# Designing a nanobody against thioredoxin TrxA

The target is bacterial thioredoxin TrxA.

Target sequence: MVDYWAEWCGPCKMIAPVLDEVARDYQGKLKVCKLNIDENQDTPPKYGVRGIPTLMLFKDGNVEATKVGALSKSQLAAFLDANI

Starting nanobody, numbered sequentially like the target: DVQLVESGGGSVQAGGSLRLSCAASGKIDSTTGYGWFRQAPGKEREGVAAGIWSVGSAYYADSVKGRFTVSLDNAENTVYLQMNSLKPEDTALYYCAAVEDTGGIYLYPEEYDYWGQGTQVTVSS

Predicted starting complex, target first:
Amino acid sequence: MVDYWAEWCGPCKMIAPVLDEVARDYQGKLKVCKLNIDENQDTPPKYGVRGIPTLMLFKDGNVEATKVGALSKSQLAAFLDANI
Amino acid sequence: DVQLVESGGGSVQAGGSLRLSCAASGKIDSTTGYGWFRQAPGKEREGVAAGIWSVGSAYYADSVKGRFTVSLDNAENTVYLQMNSLKPEDTALYYCAAVEDTGGIYLYPEEYDYWGQGTQVTVSS
């Protein structure tokens, strides 16, 4: 799963602790990665990312699901459980 | 509630510049999201730039990146869109939009609750 974020994005920083918890809880089932859009300007347009925060789930190199907006841990867990 | 008034539209030749203004009134704070959108005749409304009120950085559509710049005047509750190197394909009705307690910075029209009337920009070759 890829987290699209920026340093100046308040909502992006609010979900960072939630992602750390999920990375621990889903170890071995899910890889959580972060993409700073200011440092990686070519990738967001390639995958049709039109805002931040955006969570993009990849399976076998393909986009499986996309979630837009800041999420609680339970919302993120529900999203992951439905798609992995 | 938030009220938005766009101004600064007009006609300009290709390569020219215009600055749009979006004056906001009502409940505006550091949790208020804003967006600039445009709609050309026969096309769907598309996002141009978006940010959070009182934050100087913005997310730009790929088609305008490097040519358009957002700036803020917090004293006047006004967001500006500086449009440089204008092209005929930039011709559209430009809208300012806002949302209270935003959960992010998005170029999706459906994320916004408040809209201005729009200001026409026409770029001739």

All complexes here are modeled, and the binding outcomes drawn from them are predictions, not measurements.

## CDR2 and CDR3 around target R50 and W8

Step 1 changes the binder by A58→F + Y108→R, which is predicted to be deleterious. In the starting design, A58 in CDR2 only grazes target W8, while Y108 in CDR3 rests against target R50 and V68. The variant cannot be placed reliably. An arginine beside target R50 may be repelled, although the bulkier F58 could also be responsible.

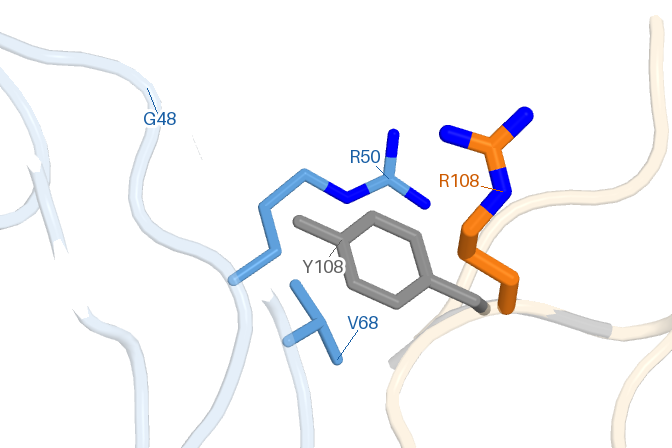
Y108→R is overlaid on the earlier pose near target G48, R50 and V68, with the old side chain gray, the new one orange and the target blue. Here and below, any dashes link polar atoms that lie close in one sampled model; the text follows the consensus of the predictions, so the two can differ.

Step 2 tries Y108→W + P109→Q, and the predicted effect is negative. Binder P109 has no lasting target contact, and the variant's binding mode is uncertain. The larger ring may fit poorly by target R50, or the proline may help shape CDR3. The starting design remains the current lead.

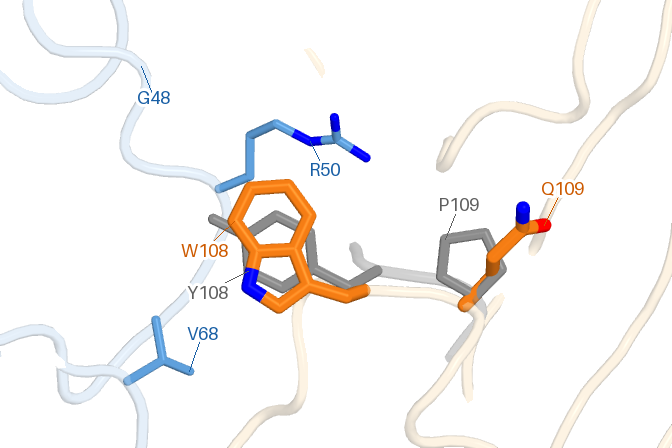
Y108→W + P109→Q is overlaid on the earlier pose beside target G48, R50 and V68.

Step 3, I52→F + G103→L, is predicted to be beneficial and becomes the current lead. Binder I52 lay against target P11 alone, whereas F52 also reaches target W8 and C9, a nonpolar patch suited to an aromatic ring. In CDR3, L103 replaces the glycine's glancing contacts with a main-chain hydrogen bond to the backbone of target A70. Either change could account for the gain.

Elsewhere, binder Y59 gains packing with target V49, and framework K65 hydrogen-bonds to the backbone of target Q41. Binder I105 lets go of target C9, and Y108 of target V68.

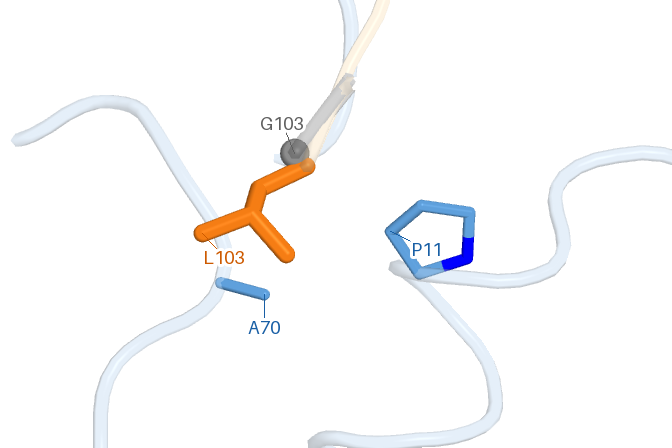
G103→L is shown with target P11 and A70.

For step 4, S57→N + G104→L + I105→T, the predicted effect is strongly negative. Binder S57 and I105 both lean on target W8 in the current lead, and I105 also meets target I52 through packing and a backbone hydrogen bond. No dependable pose emerges. Threonine may be too polar here, and leucine may not fit where G104 skims target P11, I52 and P53.

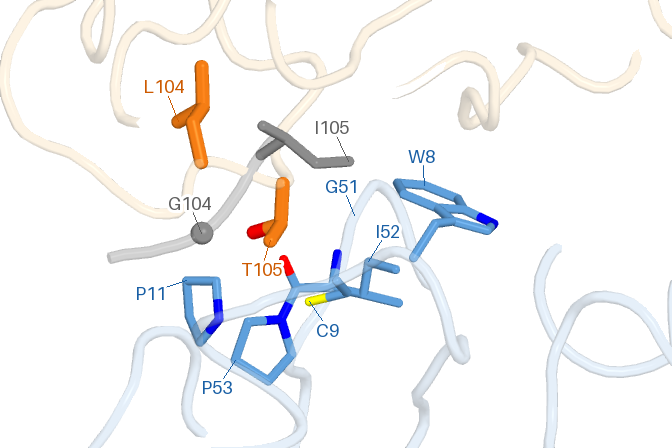
G104→L + I105→T is superimposed on the earlier pose among target W8, P11, I52 and P53.

Step 5 brings Y59→Q + L107→Y and is predicted to be very damaging. Binder Y59 spreads over target I37, V49, R50 and G51 and hydrogen-bonds to the V49 backbone. Binder L107 lies against target R50 and holds it through main-chain hydrogen bonds. The new contacts are unresolved, but glutamine lacks the broad ring, and tyrosine may be too large at 107.

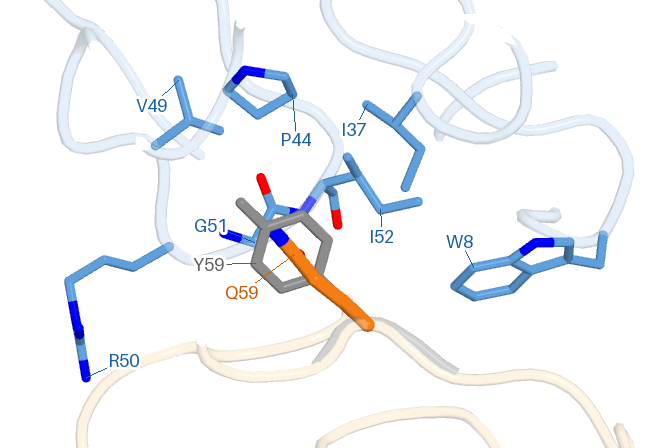
Y59→Q is laid onto the earlier pose near target I37, V49, R50 and G51.

In step 6, S57→G + Y108→E is predicted to be advantageous, and both changes join the current lead. E108 still lies along target R50 and now forms a salt bridge with it, while G57 keeps only a light touch on target W8. Charge pairing is the likely explanation, and it fits the poorer results with arginine and tryptophan at 108, though no step changes that position alone.

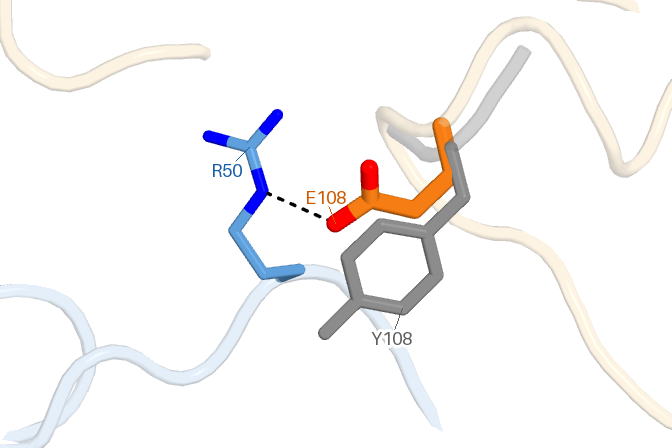
Y108→E is shown beside target R50.

Step 7, F52→W + A58→M, is predicted to be deleterious. W52 covers the same target residues as F52, namely W8, C9 and P11, and M58 merely brushes W8, so the extra bulk buys little. Binder L103 picks up target P11 but loses its packing and backbone hydrogen bond with target A70. The larger ring may be nudging CDR3 aside.

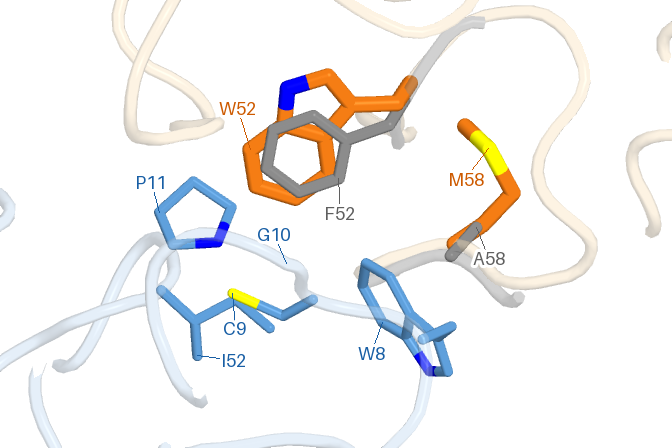
F52→W + A58→M appears with target W8, C9, G10, P11 and I52.

## CDR3 along target G51, I52 and P53

Step 8 combines V55→I + A58→L + L103→T + Y106→T, with a strongly negative predicted effect. In the current lead, binder V55 contacts target W8 and L103 contacts target A70. Binder Y106 sits against target G51, I52 and V68 and hydrogen-bonds to the backbones of P53 and G69. Threonine probably cannot span that site, but without a trustworthy pose the blame cannot be divided.

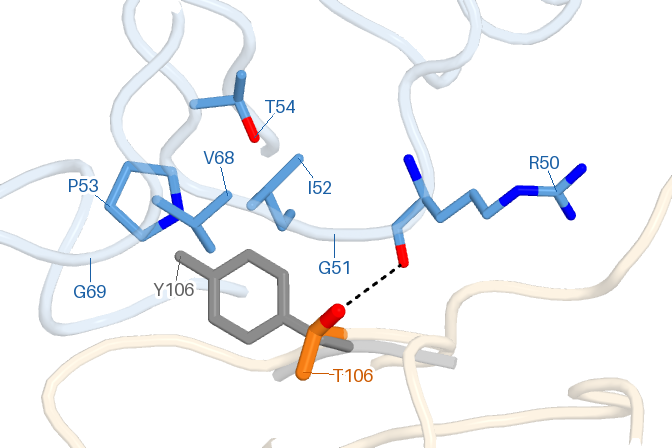
Y106→T is shown among target G51, I52, P53, V68 and G69.

The changes in step 9, I105→V + Y106→R, are predicted to be damaging. V105 keeps target W8 and the backbone hydrogen bond with target I52, but no longer packs against the latter. R106 still reaches target G51 and V68, yet loses target I52 and the hydrogen bonds to P53 and G69. Arginine seems to supply length without reproducing the tyrosine's geometry.

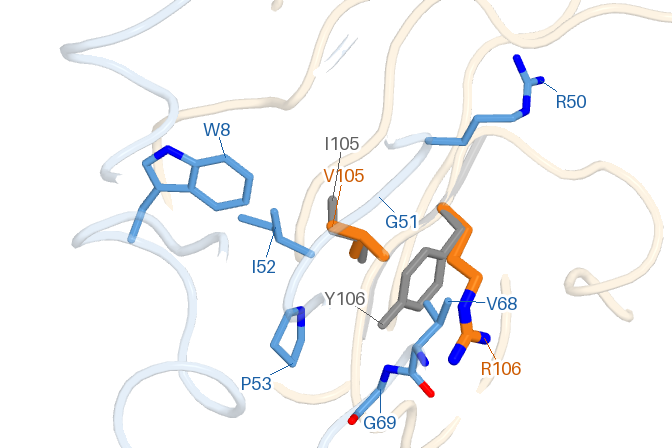
I105→V + Y106→R appears with target W8, G51, I52, P53, V68 and G69.

Step 10, S54→G + E100→K + D101→N + I105→V, has a positive predicted effect and becomes the current lead. Binder positions 54, 100 and 101 have no persistent target contact before or after, and V105 behaves as in step 9. The contacts do not explain the gain. Since valine can be part of an improved design, Y106→R looks the likelier cause of the previous setback.

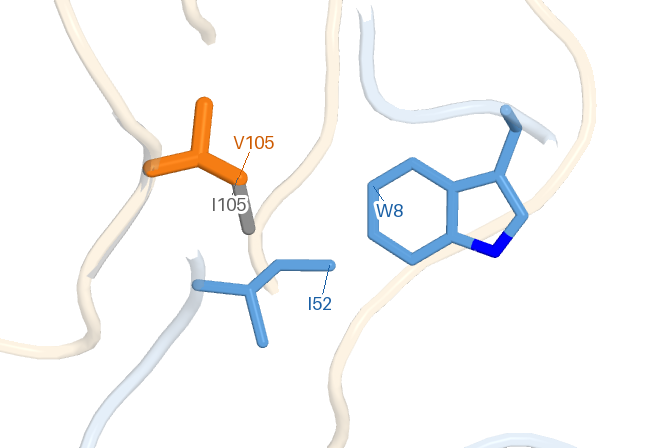
I105→V is shown with target W8 and I52.

Step 11 makes F52→G + V55→I + G56→P + Y106→N and is predicted to be highly deleterious. G52 gives up target W8, C9 and P11, while N106 only skims target R50, G51 and V68, without the tyrosine's hydrogen bonds. I55 and P56 meet target W8 much as their predecessors did. Binder V105 gains packing with target I52, and Y59 loses target P44. Removing the aromatic rings probably dominates.

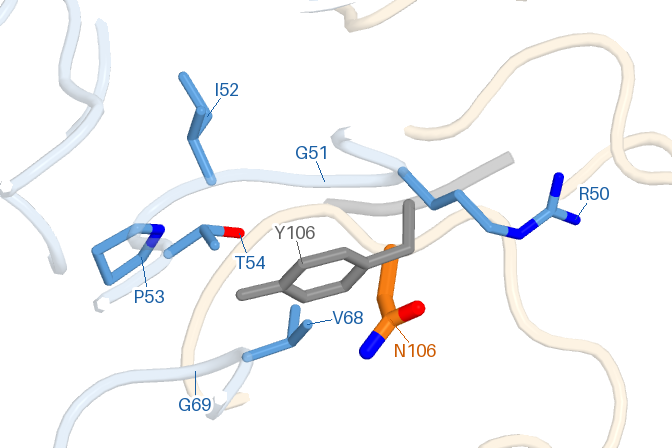
Y106→N is shown near target R50, G51, P53, V68 and G69.

## The binder's contacts around target V49 and R50

In step 12, Y59→D + V105→T is predicted to be severely damaging. The variant has no reliable placement. Aspartate would put a short, charged group where binder Y59 covers target I37, P44 and V49 through G51. Threonine resembles valine in shape but would bring a hydroxyl next to target W8. Both may carry the cost of burying polar atoms without partners.

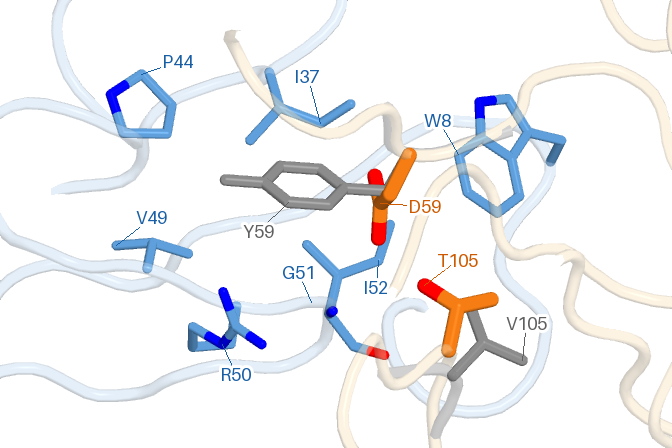
Y59→D + V105→T is overlaid on the earlier pose near target W8, I37, P44, V49 and I52.

Step 13 tests A50→M + Y59→W + Y106→L, and the predicted effect is sharply negative. Binder A50 only grazes target W8, whereas both tyrosines hydrogen-bond to the target backbone. Their replacements remain hydrophobic but differ in shape and lack the hydroxyl. With the pose uncertain, this only suggests that hydrophobicity is insufficient, since M50 could also crowd its neighbors.

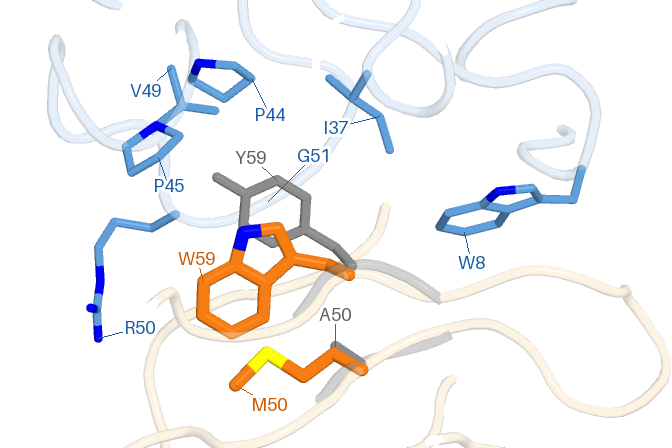
A50→M + Y59→W is laid onto the earlier pose by target W8, I37, P44, V49 and R50.

Step 14, G51→K + L107→F, is predicted to be strongly deleterious. Binder G51 makes just a glancing contact with target W8, and the variant yields no convincing complex. A long, charged side chain may disturb CDR2. At 107, the hydrogen bonds to target R50 use the main chain, so phenylalanine could keep them in principle, but its ring might push them out of alignment.

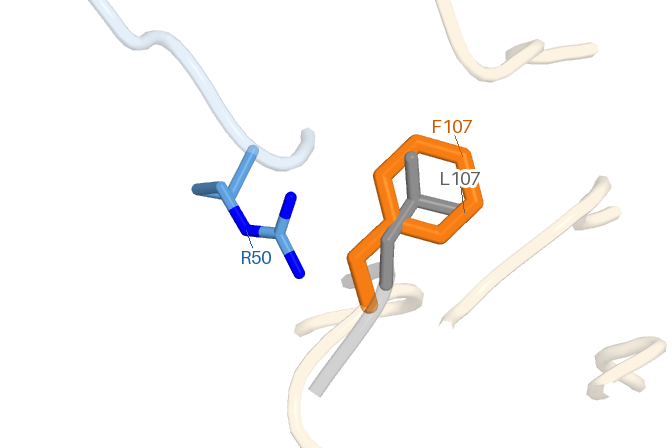
L107→F is superimposed on the earlier pose next to target R50.

With V55→F + Y59→F + Y106→N, step 15 is predicted to be very damaging. Despite its size, F55 touches target W8 less than valine did. F59 retains most of the tyrosine's packing but loses the hydrogen bond to target V49, as expected without a hydroxyl. N106 again makes only faint contact, and binder L107 stops packing against target R50. The damage may be spread over both loops.

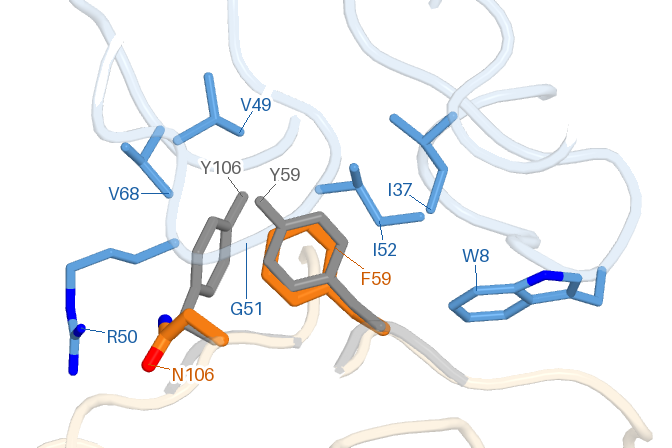
Y59→F + Y106→N appears with target I37, V49, R50, G51, I52 and V68.

## CDR3 near target V68 to A70, and the interface margins

Step 16 introduces G51→N + L103→H + Y106→F, with a large negative predicted effect. The variant's contacts cannot be assigned with confidence. F106 keeps the ring but lacks the hydroxyl that can bond to the backbones of target P53 and G69. Histidine may also suit target A70 less than leucine does, and binder position 51 may have little room for a side chain.

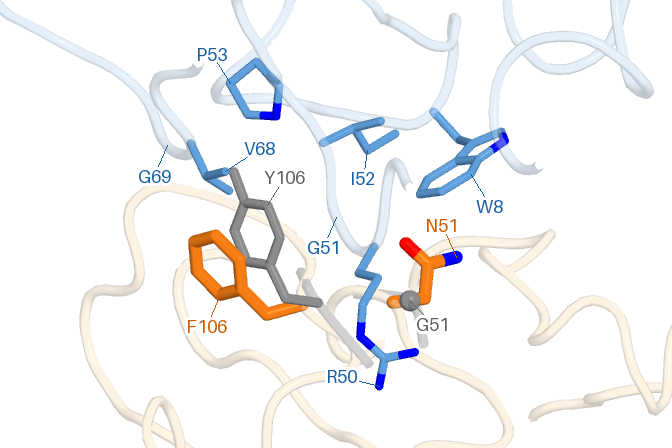
G51→N + Y106→F is shown with target W8, I52, P53, V68 and G69.

Step 17 pairs Y106→F + L107→N and is predicted to be highly deleterious. Again the model settles on no clear pose. The recurrence of F106 points toward the missing hydroxyl, though it does not isolate it, because asparagine also removes the nonpolar surface that binder L107 lays against target R50.

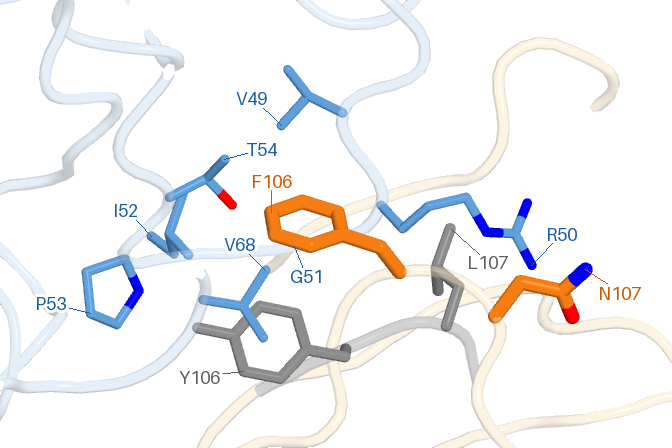
Y106→F + L107→N is overlaid on the earlier pose near target R50, G51, I52, P53 and V68.

For step 18, G56→E + G57→R + G104→A, the predicted effect is strongly negative. E56 has no stable target contact, R57 gains packing with target W8, and A104 now brushes target V68 and G69 as well as P11, I52 and P53. Binder V105 gains packing with target I52, but Y106 loses target G51 and I52 and its hydrogen bond to P53. Even a methyl group at 104 may displace the tyrosine, although the CDR2 changes could contribute.

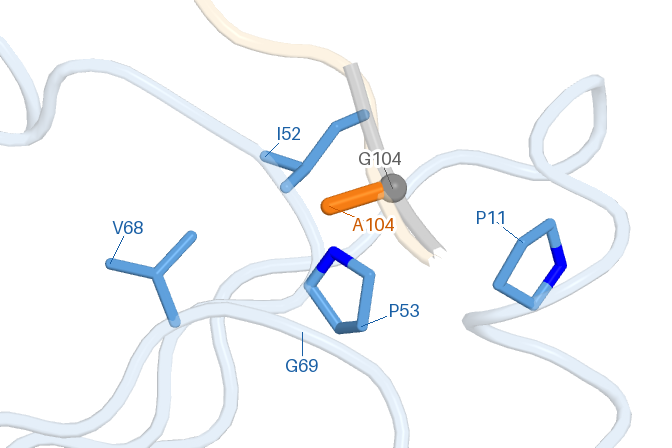
G104→A is shown among target P11, I52, P53, V68 and G69.

Step 19, Y34→W + A50→V + V99→E, is predicted to be beneficial and becomes the current lead. Binder positions 34 in CDR1 and 99 in CDR3 make no sustained target contact in either form, and V50 grazes target W8 just as alanine did. The contacts leave this gain unexplained, and better support for the loops is only a guess.

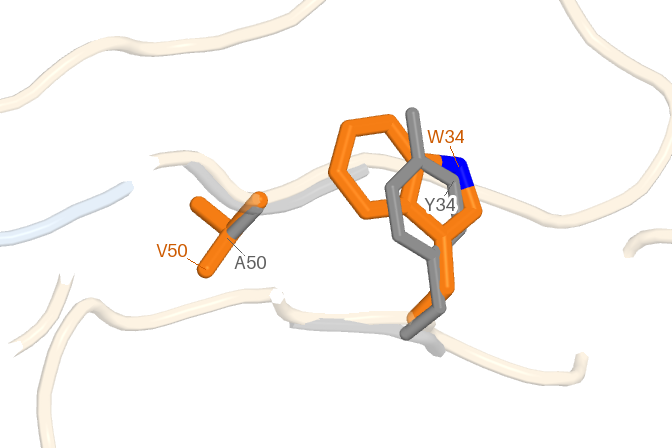
Y34→W + A50→V is shown with no target residue near enough to draw.

## The whole interface

The best design is the one from step 19, predicted to bind far better than the start. It carries Y34→W + A50→V + I52→F + S54→G + S57→G + V99→E + E100→K + D101→N + G103→L + I105→V + Y108→E.

Final sequence: DVQLVESGGGSVQAGGSLRLSCAASGKIDSTTGWGWFRQAPGKEREGVAVGFWGVGGAYYADSVKGRFTVSLDNAENTVYLQMNSLKPEDTALYYCAAEKNTLGVYLEPEEYDYWGQGTQVTVSS

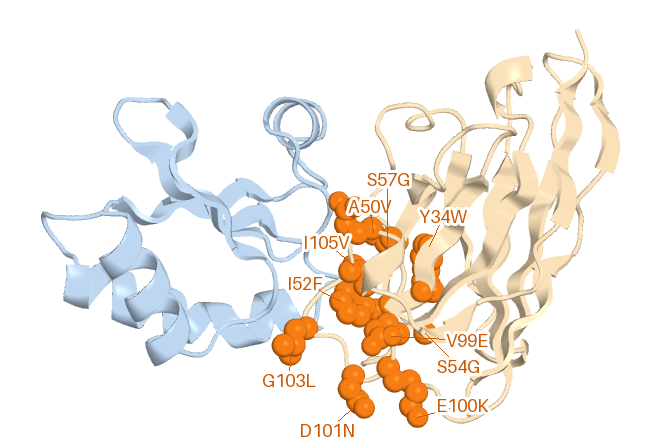
The final complex has the target in pale blue and the binder in pale orange, with side chains that differ from the start as orange spheres.

Because every step bundles changes, preferences at single positions are inferences. The predictions favor tyrosine at binder positions 59 and 106, where a ring can cover the target surface while a hydroxyl bonds to its backbone. They also favor a CDR3 whose main chain pairs with the target's: binder L103 with target A70, V105 with target I52, and L107 with target R50, each bearing an aliphatic side chain.

Around that core, the predictions prefer phenylalanine at binder 52 for target W8, C9 and P11, and glutamate at 108 for target R50. Binder V55 adds contact with target W8, while framework D62 and K65 reach target P45 and Q41.

The predictions argue against replacing either tyrosine, placing polar residues at binder 105 or 107, or putting positive charge at 108. They also disfavor shrinking binder 52 to glycine or enlarging it to tryptophan, and adding bulk at binder G51, A58, G104 or L107.